The target is a bacterial cupin domain-containing protein: MSFTTLASLPAKEIFGGAVRGHYAHLERLTIGEVALQPNTTIPLHQHPHEQVTYVVEGRFQFTIGTETTVLGPGMAALIPGGVMHGGTTLTACRVIDLFSPVREDYR

The starting antibody Fv, with its heavy chain (HC) and light chain (LC) each numbered sequentially, is: VH: QVQLVQSGAEVKKPGASVKVSCKVSGYTITDRPMHWVRQAPGKGLEWMGGFDTDYGKAIYAQKFQGRVTMTEDTSTDTAYMELSSLRSEDTAVYYCATVKLLFDFIIGMDPWGRGTLVTVSS VL: QSALTQPPSASGSPGQSVTISCTGTSSDIGLFGLVSWYQQHPGKAPKLMIYEVTKRPSGVPDRFSGSKSGNTASLTVSGLQAEDEADYYCSSTEGNVNTWVFGTGTKVTVL

This is the structural model for those sequences.
Amino acid sequence: MSFTTLASLPAKEIFGGAVRGHYAHLERLTIGEVALQPNTTIPLHQHPHEQVTYVVEGRFQFTIGTETTVLGPGMAALIPGGVMHGGTTLTACRVIDLFSPVREDYR
Amino acid sequence: QVQLVQSGAEVKKPGASVKVSCKVSGYTITDRPMHWVRQAPGKGLEWMGGFDTDYGKAIYAQKFQGRVTMTEDTSTDTAYMELSSLRSEDTAVYYCATVKLLFDFIIGMDPWGRGTLVTVSS
Amino acid sequence: QSALTQPPSASGSPGQSVTISCTGTSSDIGLFGLVSWYQQHPGKAPKLMIYEVTKRPSGVPDRFSGSKSGNTASLTVSGLQAEDEADYYCSSTEGNVNTWVFGTGTKVTVL
Repeated sequence: MSFTTLASLPAKEIFGGAVRGHYAHLERLTIGEVALQPNTTIPLHQHPHEQVTYVVEGRFQFTIGTETTVLGPGMAALIPGGVMHGGTTLTACRVIDLFSPVREDYR
Repeated sequence: QVQLVQSGAEVKKPGASVKVSCKVSGYTITDRPMHWVRQAPGKGLEWMGGFDTDYGKAIYAQKFQGRVTMTEDTSTDTAYMELSSLRSEDTAVYYCATVKLLFDFIIGMDPWGRGTLVTVSS
Repeated sequence: QSALTQPPSASGSPGQSVTISCTGTSSDIGLFGLVSWYQQHPGKAPKLMIYEVTKRPSGVPDRFSGSKSGNTASLTVSGLQAEDEADYYCSSTEGNVNTWVFGTGTKVTVL
């Protein structure tokens, strides 16, 4: 499939739907479009995949390692593999997540 | 479709070590993390630790830090749990179980092995 | 590592409902809201009955239902049947996404 609308793909949800994502995959990359409700906490966690989280809409207080900042539209979190990260949304947020290598666990 | 086959029962003396194996069939051991849970006779379930397939690391419950080592052999799809300096209180059934992750969070342990009884007696 | 608190026993007659509580803290159940429940018959391995507070794996009947409010999760077994007599354990992550804790366990007796 060369072209897709992410929102038309099956949703993945956690935290009772406070986090809802739609994902597409290549051999080495995963892209996701994720909607988060306001005041949603994503606990600190880690994975081997490198991750970029790009904020399309909203304000997302984000922690990488020991650093915390508020991300707004056009800002990105650049997360090396194995680095603890998480955050709390201050508003409803829409973000783009990128992962490398591919998130097989999301397929 | 997925099966976890554990090694047989063991009897050990205090101070010894035990190494329990758990072989995965139906998928590759690196596809789902393996965790270990024990249950002393008449007691509840106690999480011991788990192996994160993507990190090459095990994470141990604080109670077992320093006494437990969890490893896996990807060539045989087999996980191992080794508990050292055994005491009579370590008499228990030791289970392996795979976990399902969503957004890197454990959302359930399924399936489980049948359990391996380890008896520690003088 | 603290265990989640469950009542030691609960009982009901066939066809009735039994509800089991599982109380944790703001750093486990209250923080993550990721609760699973396991059924264990004597001499058998635990079986996953509920995950992510309310979801049932394939093959688990809908008479098993889960809920959560604050730091307390609940499992309800409605339409109680003889085979429901077993031990039930809740579980949650604890402080860190890679750590895990079980409840103290509840023995359900069908009268």

All structures and effects described here are computed predictions that no experiment has verified.

The first mutant combines HC Y55W in CDR-H2, HC F103Y and D104K in CDR-H3, and LC N98S in CDR-L3. The starting design, our reference, has no reliable placement on the target, so the old residues have no known partners. In this mutant, the binder's predicted hold is weaker. Its placement is also uncertain, so contacts cannot explain the loss.

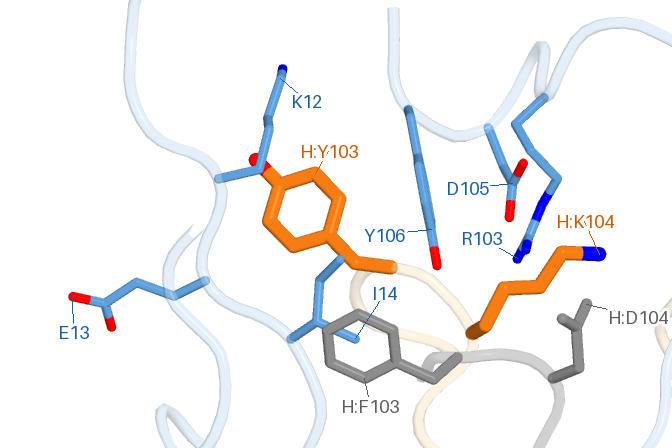
HC F103Y and D104K near target Lys12, Ile14 and Arg103, with the old binder overlaid on the new pose, old side chains gray, new ones orange and target residues blue. Dashes in these pictures mark polar contacts in a single prediction; the description keeps to bonds found in a majority of the models.

The next mutant carries HC D54S in CDR-H2, HC F105R in CDR-H3 and LC N98L, again at positions without assignable contacts. As a result of these swaps, predicted affinity decreases. No trustworthy pose emerges. Trading a hydrophobic ring for charged arginine is the most drastic change, but we cannot separate it from the others.

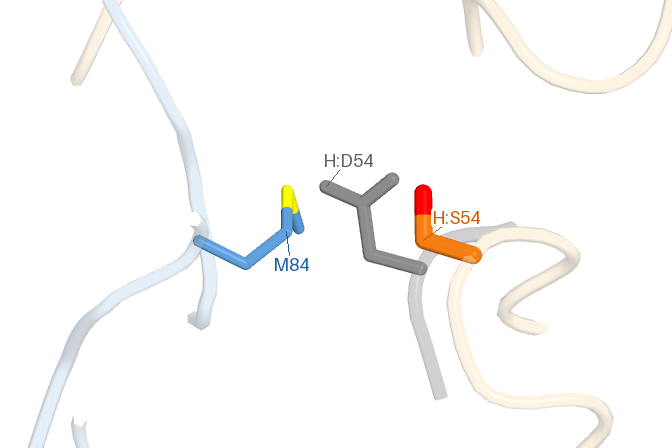
HC D54S near target Met84, with the old binder superimposed on the new pose.

LC L34R in CDR-L1 and LC E52R in CDR-L2 replace a leucine and a glutamate whose partners are unknown. Against the reference, this pair likely loses on binding. The extra positive charge does not settle the antibody onto any site.

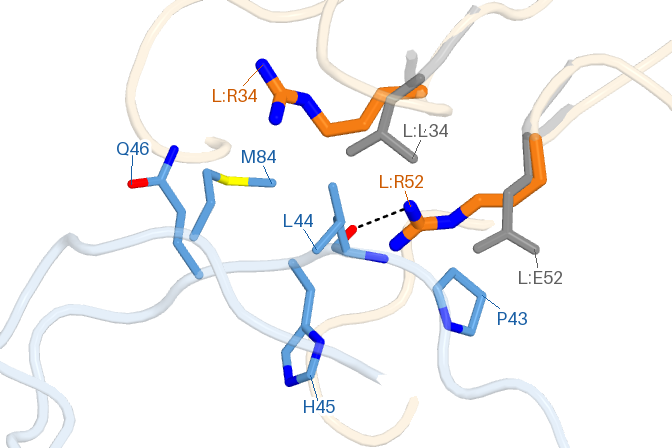
LC E52R and L34R near target Pro43, Leu44, His45 and Gln46, with the old binder overlaid on the new pose.

HC F103E replaces an aromatic ring with an acid, while LC L34M exchanges one hydrophobic side chain for another. Neither old residue has a defined contact. What the pair does, basically, is reduce predicted binding. The docking stays ambiguous, leaving the cause open.

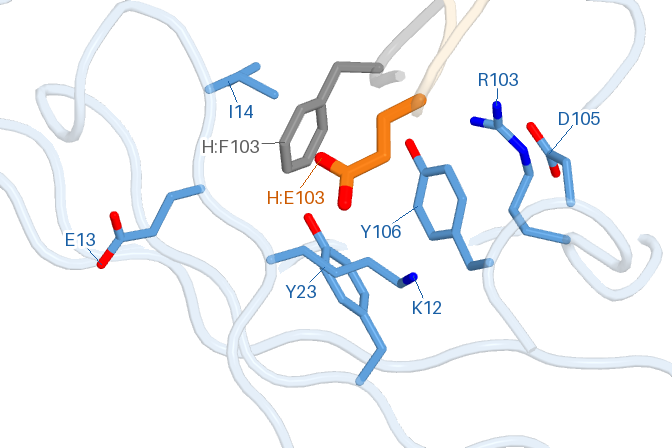
HC F103E with target Lys12, Ile14, Tyr23 and Tyr106.

Another mutant takes LC K55N in CDR-L2 with LC V97I and N98L in CDR-L3, none at a known contact. Here the binder's modelled grip is weaker. The two added bits of hydrophobic surface in CDR-L3 find no dependable partner.

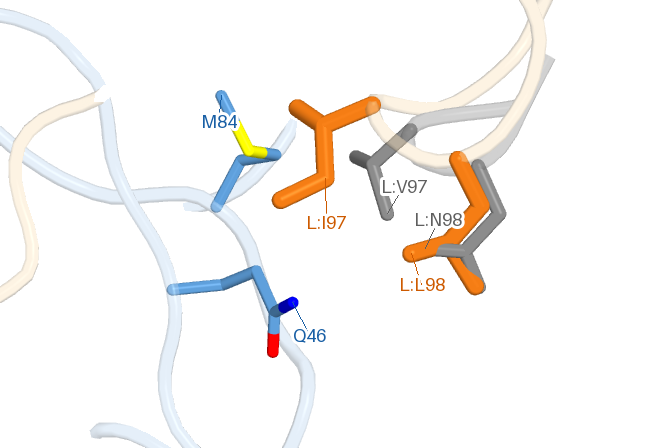
LC V97I and N98L near target Gln46 and Met84, with the old binder superimposed on the new pose.

HC F103W enlarges the ring, while HC D104A and LC E52R each remove an acid, all from a reference we still cannot place. With these swaps, computed affinity decreases. The pose remains unresolved. LC E52R has now appeared in two losing mutants, though never alone.

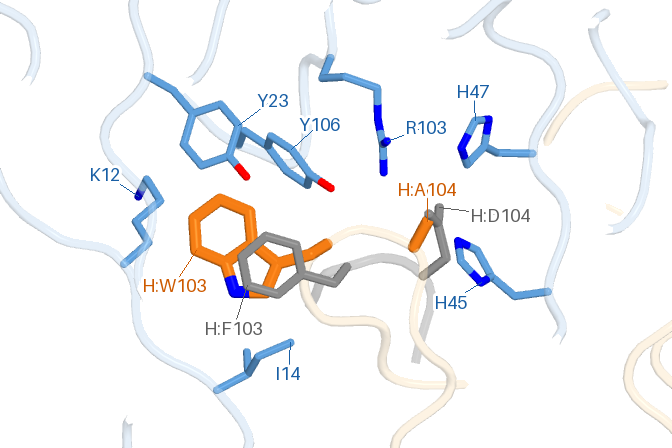
HC F103W and D104A with target Lys12, Ile14, His45, His47 and Arg103.

HC Y55I, F103Y and D104Y come together with LC V97K, and the old residues again have no established partners. Against the reference, this mutant likely ties on binding. It has no credible pose either, so the tie says little about what these positions tolerate in a formed interface.

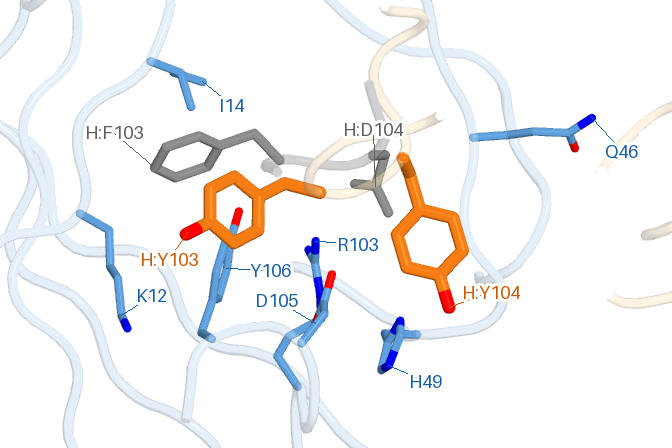
HC F103Y and D104Y with target Lys12, Ile14, Arg103 and Tyr106.

HC F103I, D104I and I107V put branched hydrophobic side chains along CDR-H3, and LC F32Q makes CDR-L1 more polar. What the old residues touch is unknown. The net effect is to reduce predicted binding. No clear binding mode appears to tell us why.

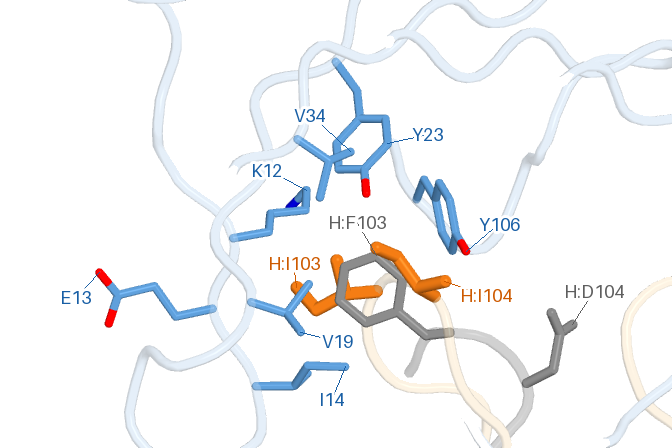
HC F103I and D104I with target Lys12, Ile14, Val19 and Tyr23.

HC Y55F drops a hydroxyl, HC I107H introduces a polar ring, and LC L34I moves a branch point, all without known starting contacts. In this mutant, the expected hold on the target is weaker. Its position is too uncertain to blame any one swap.

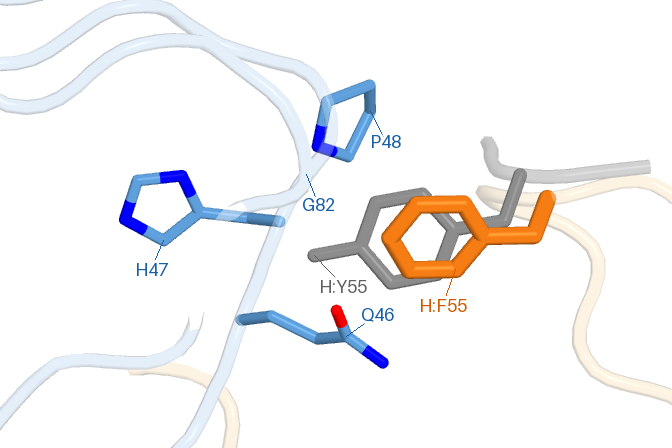
HC Y55F with target Gln46, His47 and Pro48.

HC F103M and G108L both change CDR-H3, where neither old residue has an identifiable partner. As a result, predicted affinity increases greatly, and this mutant becomes the reference. We now have a pose worth reading: HC Met103 rests against target Lys12 and Ile14 on a strand, while HC Leu108 makes no lasting contact with the target. Flexible, unbranched methionine plausibly molds itself to isoleucine and the hydrocarbon stem of lysine. Replacing glycine could also restrict the loop's shape, so the credit belongs to the pair.

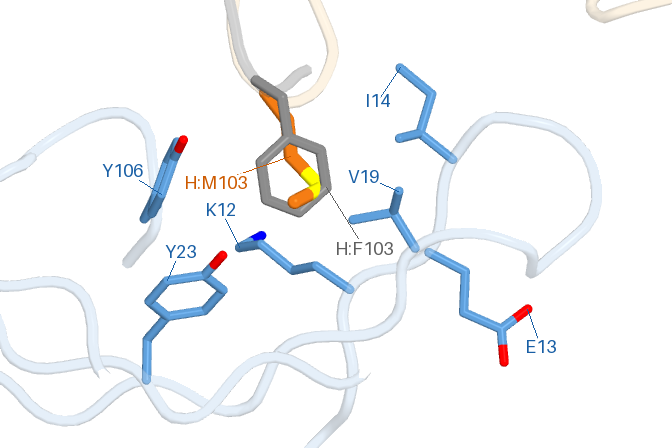
HC F103M with target Lys12, Glu13, Ile14, Tyr23 and Tyr106.

On that background come HC T28S in CDR-H1 and HC K100E, L101K and I107V in CDR-H3. None of the old residues touches the target consistently. Against the reference, the mutant likely wins on binding, and all four swaps carry forward. HC Val107 just grazes target Ile14, and the others stay out of regular contact. That hardly explains the gain, which may come from loop shape or altered charge. I107V also appeared in an earlier loser, so it is no guarantee by itself.

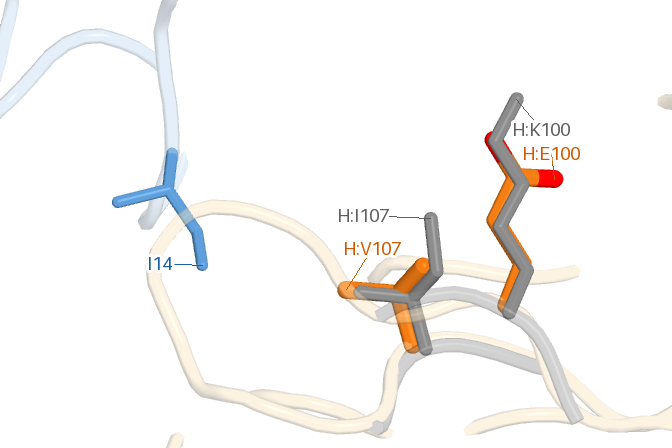
HC I107V and K100E with target Ile14.

Next are HC Y55N, L102A and M103R with LC L31D. In the reference, HC Tyr55 lies against target His47 and Pro48 and hydrogen-bonds to the His47 backbone. HC Leu102 touches target Ile14, HC Met103 meets Lys12, Ile14 and Tyr106, and LC Leu31 leans on Pro43. What these swaps do is sharply reduce predicted binding, and the reference stands. The pose is no longer reliable. Probably too much nonpolar contact disappears at once, and the new arginine may also be repelled by target Lys12.

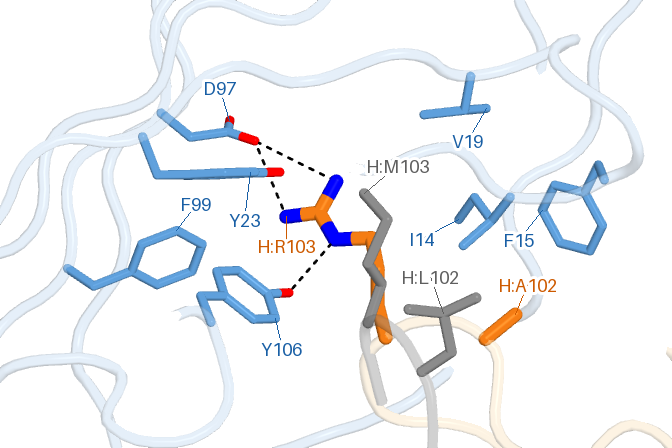
HC M103R and L102A with target Ile14, Phe15, Tyr23 and Tyr106.

HC M103T and V107T put threonine in place of the methionine touching target Lys12, Ile14 and Tyr106 and the valine brushing Ile14. In this mutant, the predicted hold is far weaker. Neither threonine keeps a stable contact, and the antibody shifts. HC Leu102 leaves target Ile14, and HC Tyr55 leaves His47 and Pro48. Instead, HC Asp52 and Asp54 touch target Gln46, and HC Thr53 hydrogen-bonds to it. Short, polar threonine probably cannot fill methionine's place, though either swap may contribute. Notice that gaining a hydrogen bond need not make up for lost hydrophobic contact.

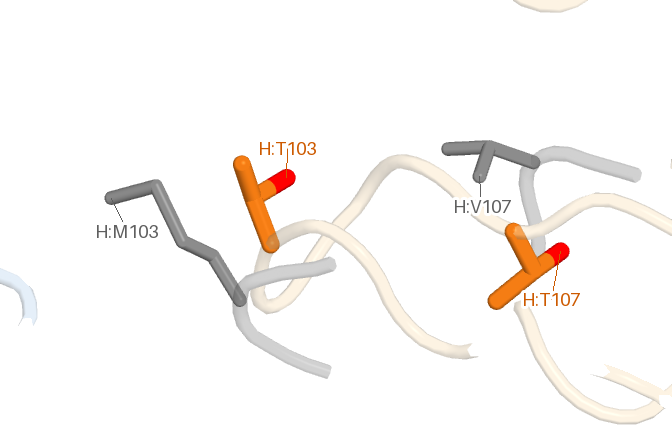
HC M103T and V107T, with the old binder overlaid on the new pose and no target residue near enough to draw.

HC T53P and K57E change CDR-H2 residues with no persistent target contact, while LC F32L replaces a ring resting on target Pro43. With these swaps, predicted affinity increases, and the mutant becomes the reference. LC Leu32 now sits against target Phe15 and Thr40, whereas HC Pro53 and Glu57 still make no regular contact. Elsewhere, HC Tyr55 picks up target Gln46, HC Met103 picks up Glu13, and LC Leu31 loses Pro43. The smaller leucine may let the antibody seat more snugly, although proline stiffening CDR-H2 or the charge reversal could matter too.

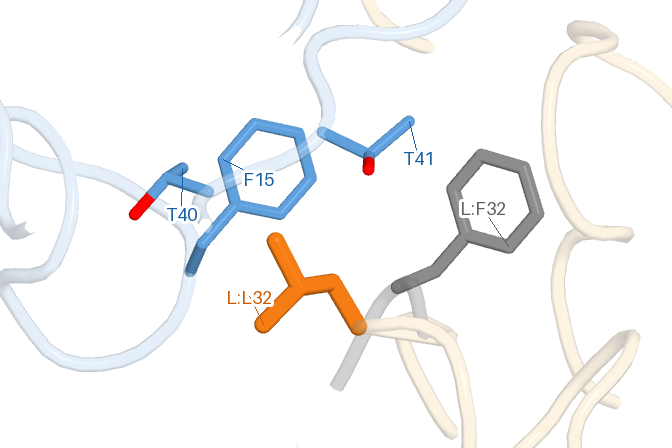
LC F32L with target Phe15, Thr40 and Thr41, the old binder superimposed on the new pose.

HC L102D and M103I come with LC L34E. All three old residues touch target Ile14. HC Met103 also reaches Lys12, Glu13, Tyr23 and Tyr106, and LC Leu34 also meets Phe15. Against the reference, this mutant likely loses on binding by a wide margin, and no dependable pose survives. Two acids beside a nonpolar patch would probably shed water without finding compensating partners. Isoleucine's branching may also fit poorly at HC 103, but we cannot isolate that effect.

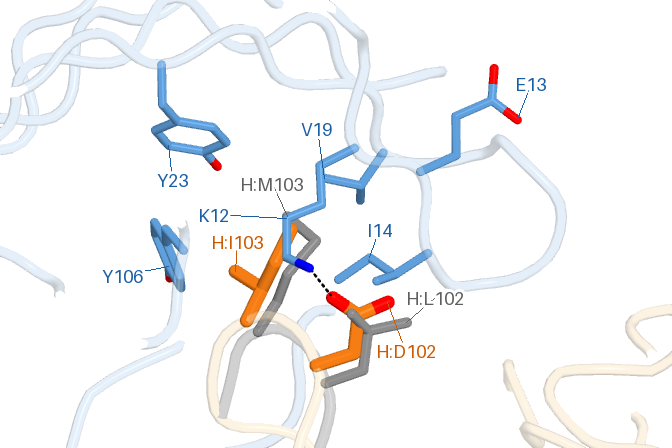
HC M103I and L102D with target Lys12, Glu13, Ile14 and Tyr23.

LC T93Y and E94V replace two CDR-L3 residues that have no sustained contact with the target. What they do, basically, is reduce predicted binding drastically, so the reference is kept. The placement becomes uncertain, which lost direct contacts cannot explain. Perhaps the bulky tyrosine or the missing acid disturbs CDR-L3 or its fit against the heavy chain.

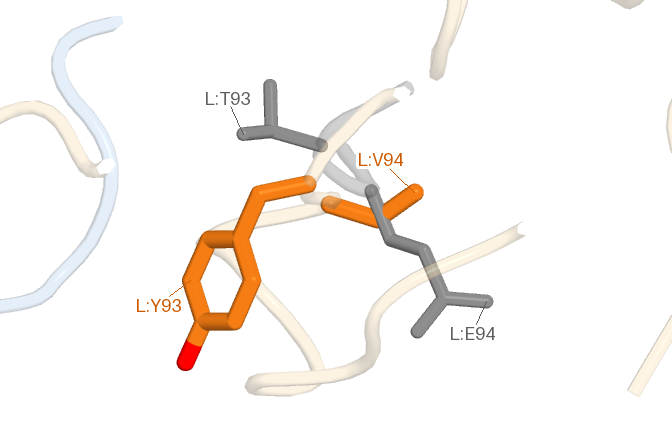
LC T93Y and E94V, with the mutant overlaid on the earlier design's pose and no target residue near enough to draw.

The best design overall carries HC T28S, T53P, K57E, K100E, L101K, F103M, I107V and G108L with LC F32L. It has a confidently modelled interface and is predicted to bind far better than the start.

Its sequence is: VH: QVQLVQSGAEVKKPGASVKVSCKVSGYSITDRPMHWVRQAPGKGLEWMGGFDPDYGEAIYAQKFQGRVTMTEDTSTDTAYMELSSLRSEDTAVYYCATVEKLMDFIVLMDPWGRGTLVTVSS VL: QSALTQPPSASGSPGQSVTISCTGTSSDIGLLGLVSWYQQHPGKAPKLMIYEVTKRPSGVPDRFSGSKSGNTASLTVSGLQAEDEADYYCSSTEGNVNTWVFGTGTKVTVL

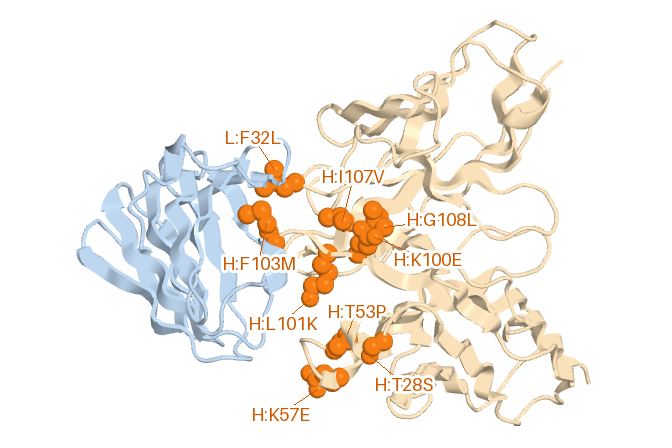
The whole final complex, with the target pale blue, the binder pale orange and side chains that differ from the start as orange spheres.

The predictions favor, above all, nonpolar cover for target Ile14 and Phe15. HC Leu102 touches Ile14, LC Leu34 touches both, and LC Leu32 touches Phe15 and Thr40. The ring of HC Phe105 spans both and extends to target Ile42, Pro43 and His45. At HC 103, the favored side chain is long, flexible and uncharged: methionine reaches target Lys12, Glu13, Ile14, Tyr23 and Tyr106. No mutant with another residue there improves on its reference, although every swap was tested alongside others.

Around this core, the model supports an acid at HC 104, where aspartate lies against target His45 and His47 and forms a salt bridge with target Arg103, despite the nearby like charge of target Asp105. The aromatic HC Tyr55 rests on target Gln46 and Met84. LC Asn96 makes a backbone-to-backbone hydrogen bond with target Leu44, which presumably depends more on loop shape than on side chain.

The predictions argue against adding charge at HC 102, 103 and 105 or LC 34, and against shrinking the hydrophobic side chains around target Ile14 to alanine or threonine. They also favor keeping the supporting residues, including HC Leu108, which arrived with Met103, and LC Thr93 and Glu94, since swaps away from direct contact can still undo the modelled interface.